# Fitting a Nanobody to a Helical Surface of Leucines and Charges

Exposed hydrocarbon needs a close-fitting cover, but nearby charges need water or a polar partner. A binder must meet both demands on this target, a leukotriene A4 hydrolase C-terminal domain-containing protein from Pseudomonadota, possibly represented here by just one domain. Every structure and binding outcome below is computed rather than measured.

Target sequence: IRSGYEQANSGAAAFIERVGRRKLILPIYAELVKTPKGLELAKQAFEKAKPGYHPITTASVQDMLAKAEAK

Starting nanobody: QVQLVESGGGVVQAGGSLRLSCAASGSVDDIAVWAWYRQAPGNVRRLVAAILVFPDVTNYEDSVRGRFTISRDNAENTVSLQMNSLKPEDTAIYYCNVLHYDDDYDRLAYSWGQGTQVTVSS

Numbering is sequential along each chain, with no antibody scheme. The nanobody's CDR2 loop lies against the target helix bearing L41, Q44, A45 and K48, while CDR3 covers target L24, P27, I28 and E31. Framework residues gather around target K37. Each variant is built on the incumbent, the best design so far, and compared with it.

## T58V/Y101F

Binder T58 only grazes target L41 and Q44, while Y101 rests on target L24. With both replacements, predicted affinity falls, and the starting design stays.

V58 and F101 keep those contacts, and binder L52 gains target A45, so the contacts do not explain the loss. Each replacement removes a hydroxyl group, and either could be responsible.

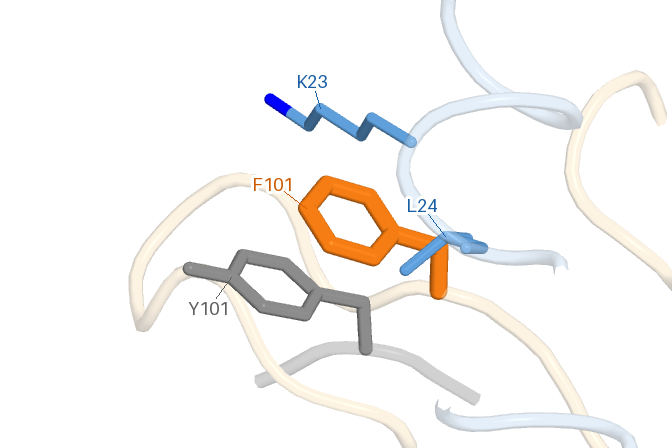
Y101F beside target K23 and L24, with the old side chain gray, the new one orange and target residues blue. Here and below, any dashes link polar atoms that lie close in one sampled model; the description keeps to bonds found in a majority of the models.

## D29S/Y101V

Binder D29, in CDR1, has no steady target partner, and Y101 covers target L24. If D29S/Y101V is introduced, binding is expected to weaken.

V101 still reaches target L24, but the nanobody shifts: its F54 meets target F15, and its D56 loses a backbone hydrogen bond to target K48. Valine may be too short to hold the original seating.

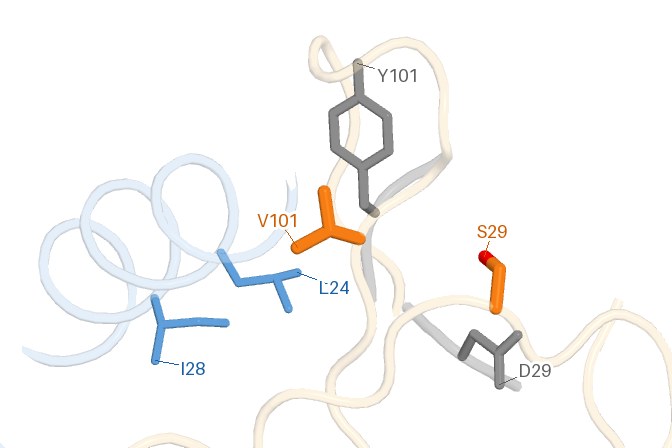
Y101V and D29S, with target L24 and I28.

## V57A/Y101P

Binder V57 nestles among target L41, Q44, A45 and K48, while Y101 meets target L24. Predicted binding by this variant trails the incumbent's by far.

No reliable bound arrangement emerges. Alanine removes two methyl groups from a well-surrounded position, and proline restricts the CDR3 backbone, so both loops may suffer.

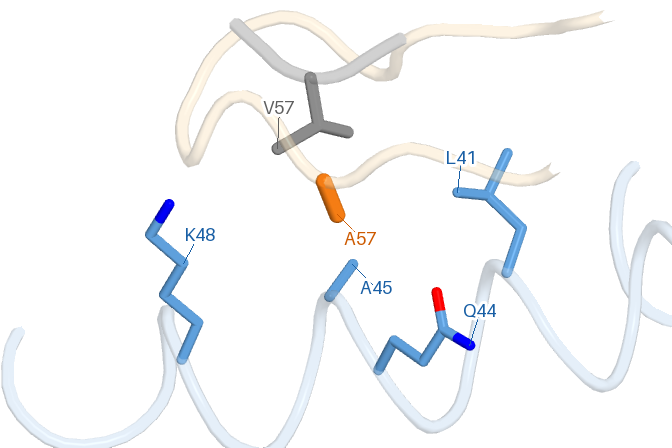
V57A among target L41, Q44, A45 and K48.

## A32E/Y101K

Binder A32, in CDR1, touches target I28, and Y101 touches target L24. With charges at both positions, predicted affinity drops steeply.

The variant cannot be placed with confidence. A plausible cause is the cost of stripping water from charged groups against hydrocarbon side chains that offer no polar compensation.

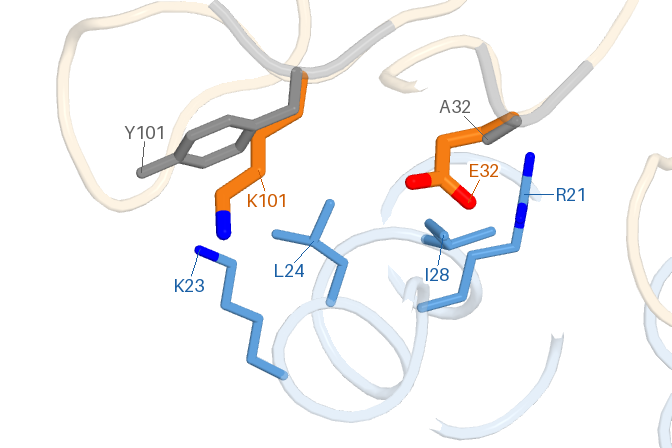
A32E and Y101K laid onto the earlier pose, with target R21, K23, L24 and I28.

## D56Y/L108K

Binder D56 hydrogen-bonds through its backbone to target K48, and L108, in CDR3, covers target P27 and I28. If both are replaced, binding is predicted to weaken.

Y56 preserves the backbone bond. K108 contacts target P27 and E31, leaving I28 to binder L99 and Y101, while binder N59 loses target L41. Lysine may cover the nonpolar patch less well than leucine, even with a glutamate nearby.

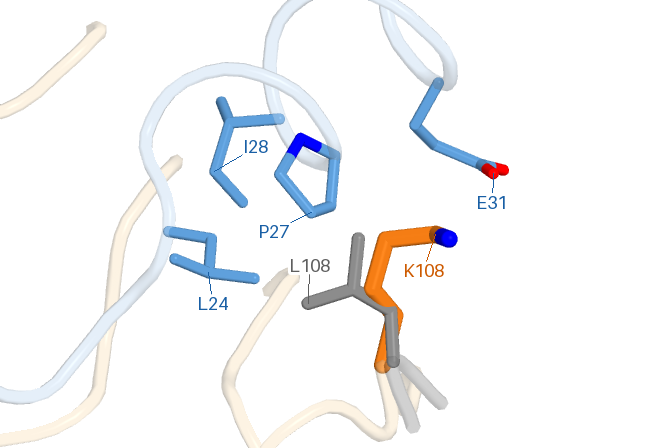
L108K beside target L24, P27, I28 and E31.

## F54Y/H100Y

Neither binder F54 in CDR2 nor H100 in CDR3 contacts the target steadily. Predicted binding by this variant surpasses the incumbent's, and both replacements are carried forward.

Y54 brushes target R18, and Y100 has no steady partner. So little contact does not explain the gain. An effect on loop shape is possible, but neither tyrosine can be credited alone.

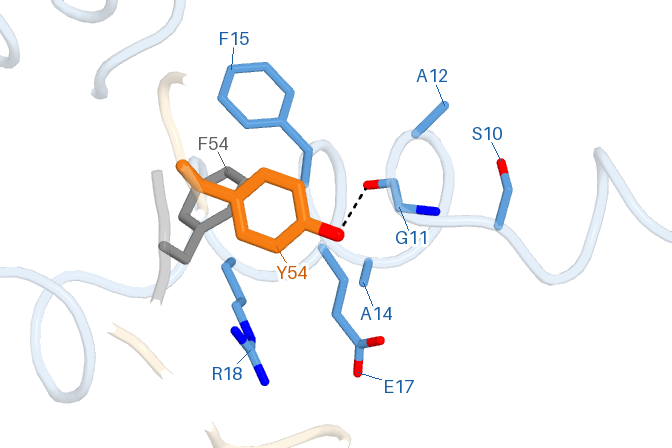
F54Y near target F15, E17 and R18.

## D30S/L108P

Binder D30, in CDR1, lacks a regular partner, whereas L108 lies over target P27 and I28. With serine and proline in their places, predicted affinity declines.

P108 contacts target P27 and E31. Binder L99 gains target I28 and L32, and binder L52 gains target A45. However, binder N59 and Y60 lose their hydrogen bonds to target K37, and N59 also leaves target L41. The added packing apparently cannot repay those losses.

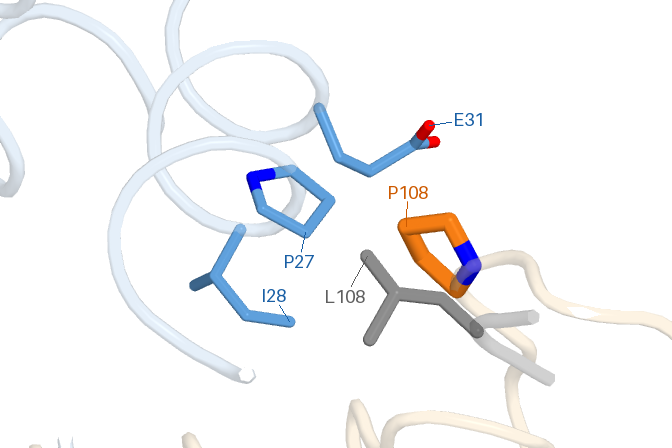
L108P beside target P27, I28 and E31.

## V57Q/N59E

In the incumbent, V57 contacts target L41, Q44 and A45, while N59 touches target L41 and bonds to the backbone of target K37. If V57Q/N59E is introduced, binding is expected to weaken.

Both new residues retain packing and hydrogen-bond to target Q44. E59 trades the backbone bond for a salt bridge with target K37, and binder P55 gains a backbone bond to target K48. Extra polar contacts need not help: they may return less than the cost of displacing water.

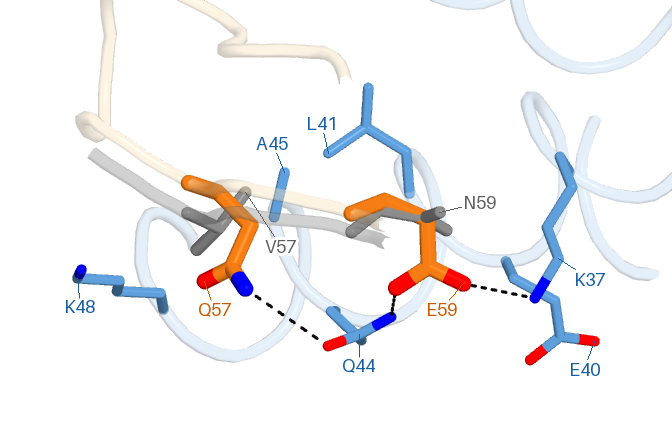
V57Q and N59E, with target K37, L41, Q44 and A45.

## D56G/Y110G

Binder D56 makes its backbone bond to target K48, and Y110, in CDR3, both leans on and hydrogen-bonds to target E31. With two glycines, predicted affinity falls sharply.

No dependable complex is obtained. Losing the tyrosine side chain probably costs its hold on target E31, and glycine may also loosen both loops.

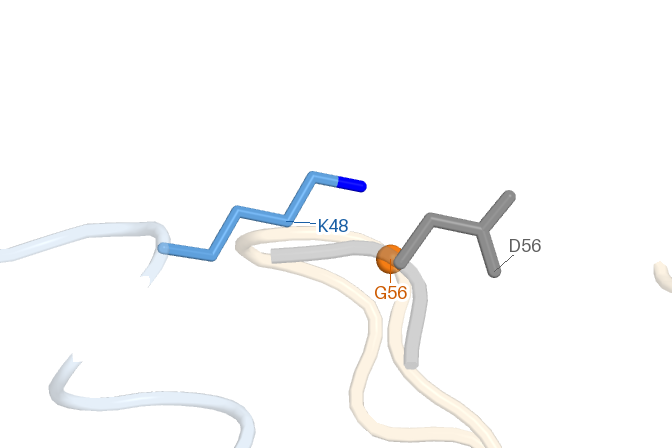
D56G beside target K48.

## N59G/L99T

Binder N59 links the target's K37 backbone and L41, while L99, in CDR3, rests against target E31. Predicted binding by this variant falls far behind the incumbent's.

The nanobody shifts, with G59 scarcely reaching target L41 and T99 lacking steady contact. Binder L47 and Y60 release target K37, and binder L52 leaves target L41, although binder L108 picks up target E31. Shortening these side chains seems to undermine neighboring contacts too.

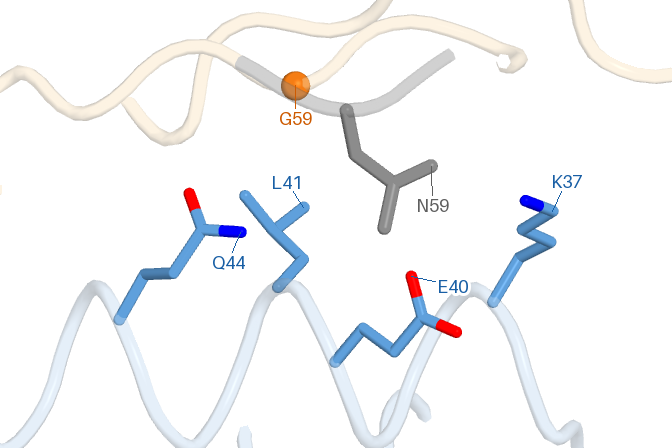
N59G with target K37, E40, L41 and Q44.

## A50G/V57I

In CDR2, binder A50 grazes target L41, and V57 sits against target L41, Q44 and A45. If A50G/V57I is introduced, binding is predicted to weaken.

G50 loses contact, and I57 exchanges target A45 for K48. Binder L52 and Y54 gain target L32 and A49 respectively, and binder P55 gains a backbone bond to target K48. These contacts leave the loss unexplained, though glycine's flexibility or isoleucine's bulk may contribute.

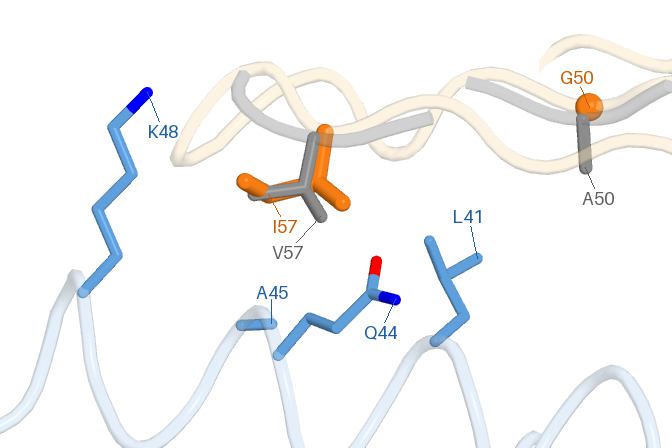
V57I and A50G, with target L41, Q44, A45 and K48.

## L52K/D56N

Binder L52, in CDR2, presses against target L41, and D56 supplies the backbone bond to target K48. With these replacements, predicted affinity is much lower.

The bound position is uncertain. Asparagine could in principle keep a backbone bond, so the likelier problem is lysine's charge on a hydrophobic surface, though the two effects are not separated.

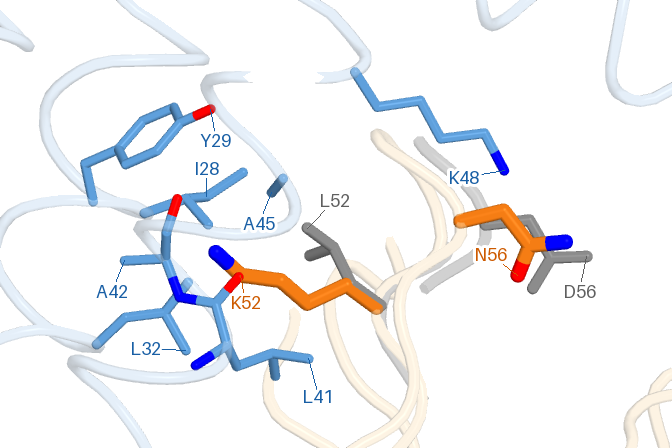
L52K and D56N laid onto the earlier pose, with target L32, L41, A45 and K48.

## D56E/T58E

Binder D56 bonds through its backbone to target K48, while T58 lightly touches target L41 and Q44. Predicted binding by this variant exceeds the incumbent's, and both glutamates are carried forward.

The nanobody shifts, and E56 lies against target Y5 in place of the K48 bond. E58 remains at the fringe of target L41 and Q44. Glutamate's longer reach may favor the new seating, but either replacement could drive the gain.

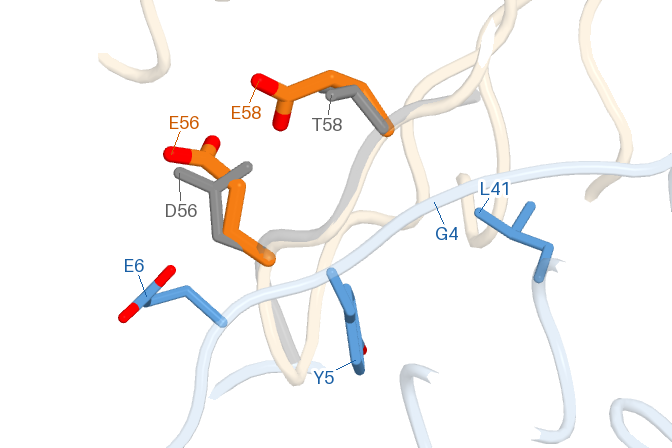
D56E and T58E, with the old binder laid onto the new pose near target G4, Y5, E6 and L41.

## P55Y/L99Y

Binder P55, in CDR2, now fits among target Y5, A45, K48 and A49, and L99 contacts target E31. If both become tyrosine, binding is expected to weaken greatly.

No trustworthy placement results. Proline is compact and constrains the loop, so a large aromatic ring may crowd its niche or alter the turn.

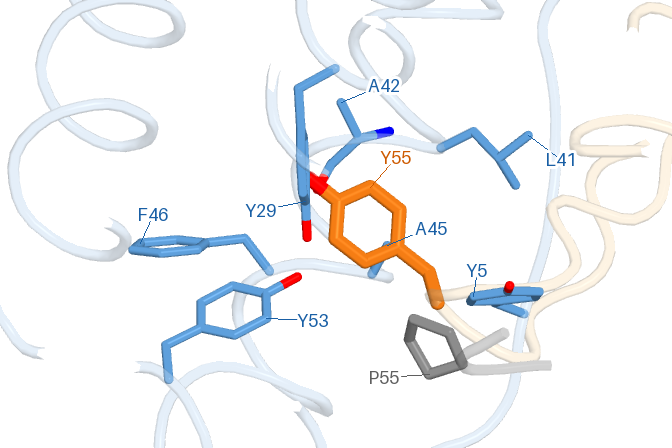
P55Y laid onto the earlier pose, with target Y5, Y29, A45, F46 and Y53.

## P55Y/L99F

This variant again replaces binder P55, beside target Y5, A45, K48 and A49, but gives position 99, facing target E31, a phenylalanine. Its predicted binding lags far behind the incumbent's.

The arrangement is again unresolved, so omitting the hydroxyl at 99 brings no rescue. The shared P55Y is a reasonable suspect, although aromatic bulk at 99 could also be harmful.

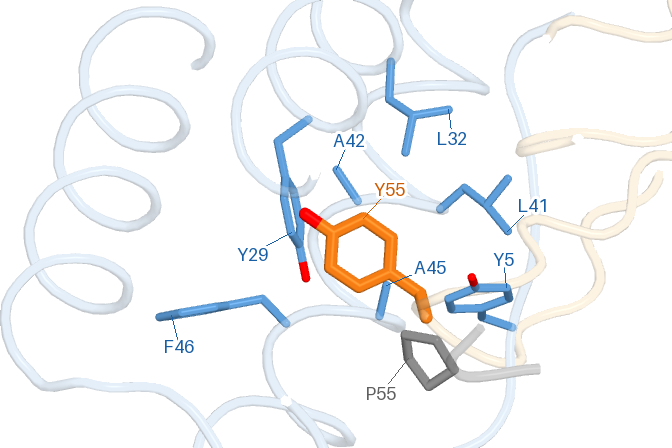
P55Y laid onto the earlier pose, with target Y5, L32, L41, A45 and F46.

## V57A/Y101P

This pair returns on the updated incumbent, where V57 contacts target L41, Q44, A45 and K48, and Y101 covers target L24. Predicted affinity again drops steeply.

In a shifted complex, P101 still meets target L24, but A57 only skims valine's former partners. This supports a need for enough bulk at 57, without excluding loop strain from proline.

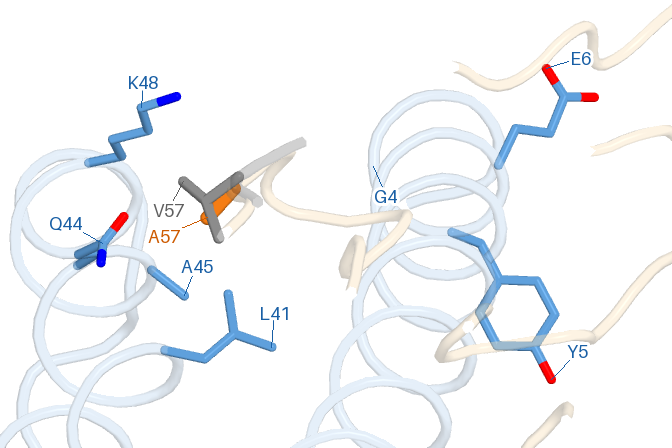
V57A with target Y5, L41, Q44, A45 and K48.

## The resulting design: F54Y/D56E/T58E/H100Y

The best design overall is predicted to bind far better than the start, with moderate confidence in its modeled interface.

Final sequence: QVQLVESGGGVVQAGGSLRLSCAASGSVDDIAVWAWYRQAPGNVRRLVAAILVYPEVENYEDSVRGRFTISRDNAENTVSLQMNSLKPEDTAIYYCNVLYYDDDYDRLAYSWGQGTQVTVSS

Its Y54 now rests on target F15, and its P55 and E56 meet target Y5. One possible liability is binder R65, which lies near the like charge of target K37.

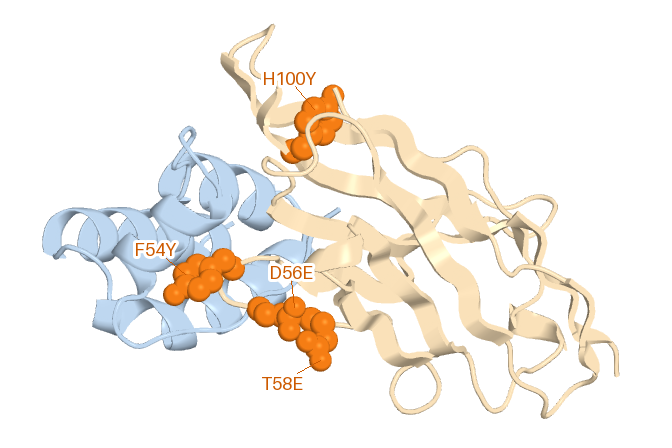
The final complex, with the target pale blue, the binder pale orange and side chains that differ from the start as orange spheres.

## What this target wants from a binder

The predictions favor compact nonpolar side chains in CDR2: binder L52, P55 and V57 against the target helix from L41 to A49. At the neighboring patch, they favor binder A32 and L108 on target I28, Y101 on target L24, and L99 with the hydrogen-bonding Y110 on target E31. Target K37 anchors the polar contacts, through hydrogen bonds with binder N59 and Y60 and a salt bridge with binder D62, while binder L47 lies alongside.

The favored changes lie at the margins: tyrosines at binder 54 and 100 together, and glutamates at 56 and 58 together. Because all replacements come in pairs, preferences at single positions remain inferences. With that caution, the predictions argue against putting charges on the hydrophobic patches, enlarging both 55 and 99, introducing glycine or proline at contact positions, and giving up the hydrogen bonds to target K37 for more contacts elsewhere.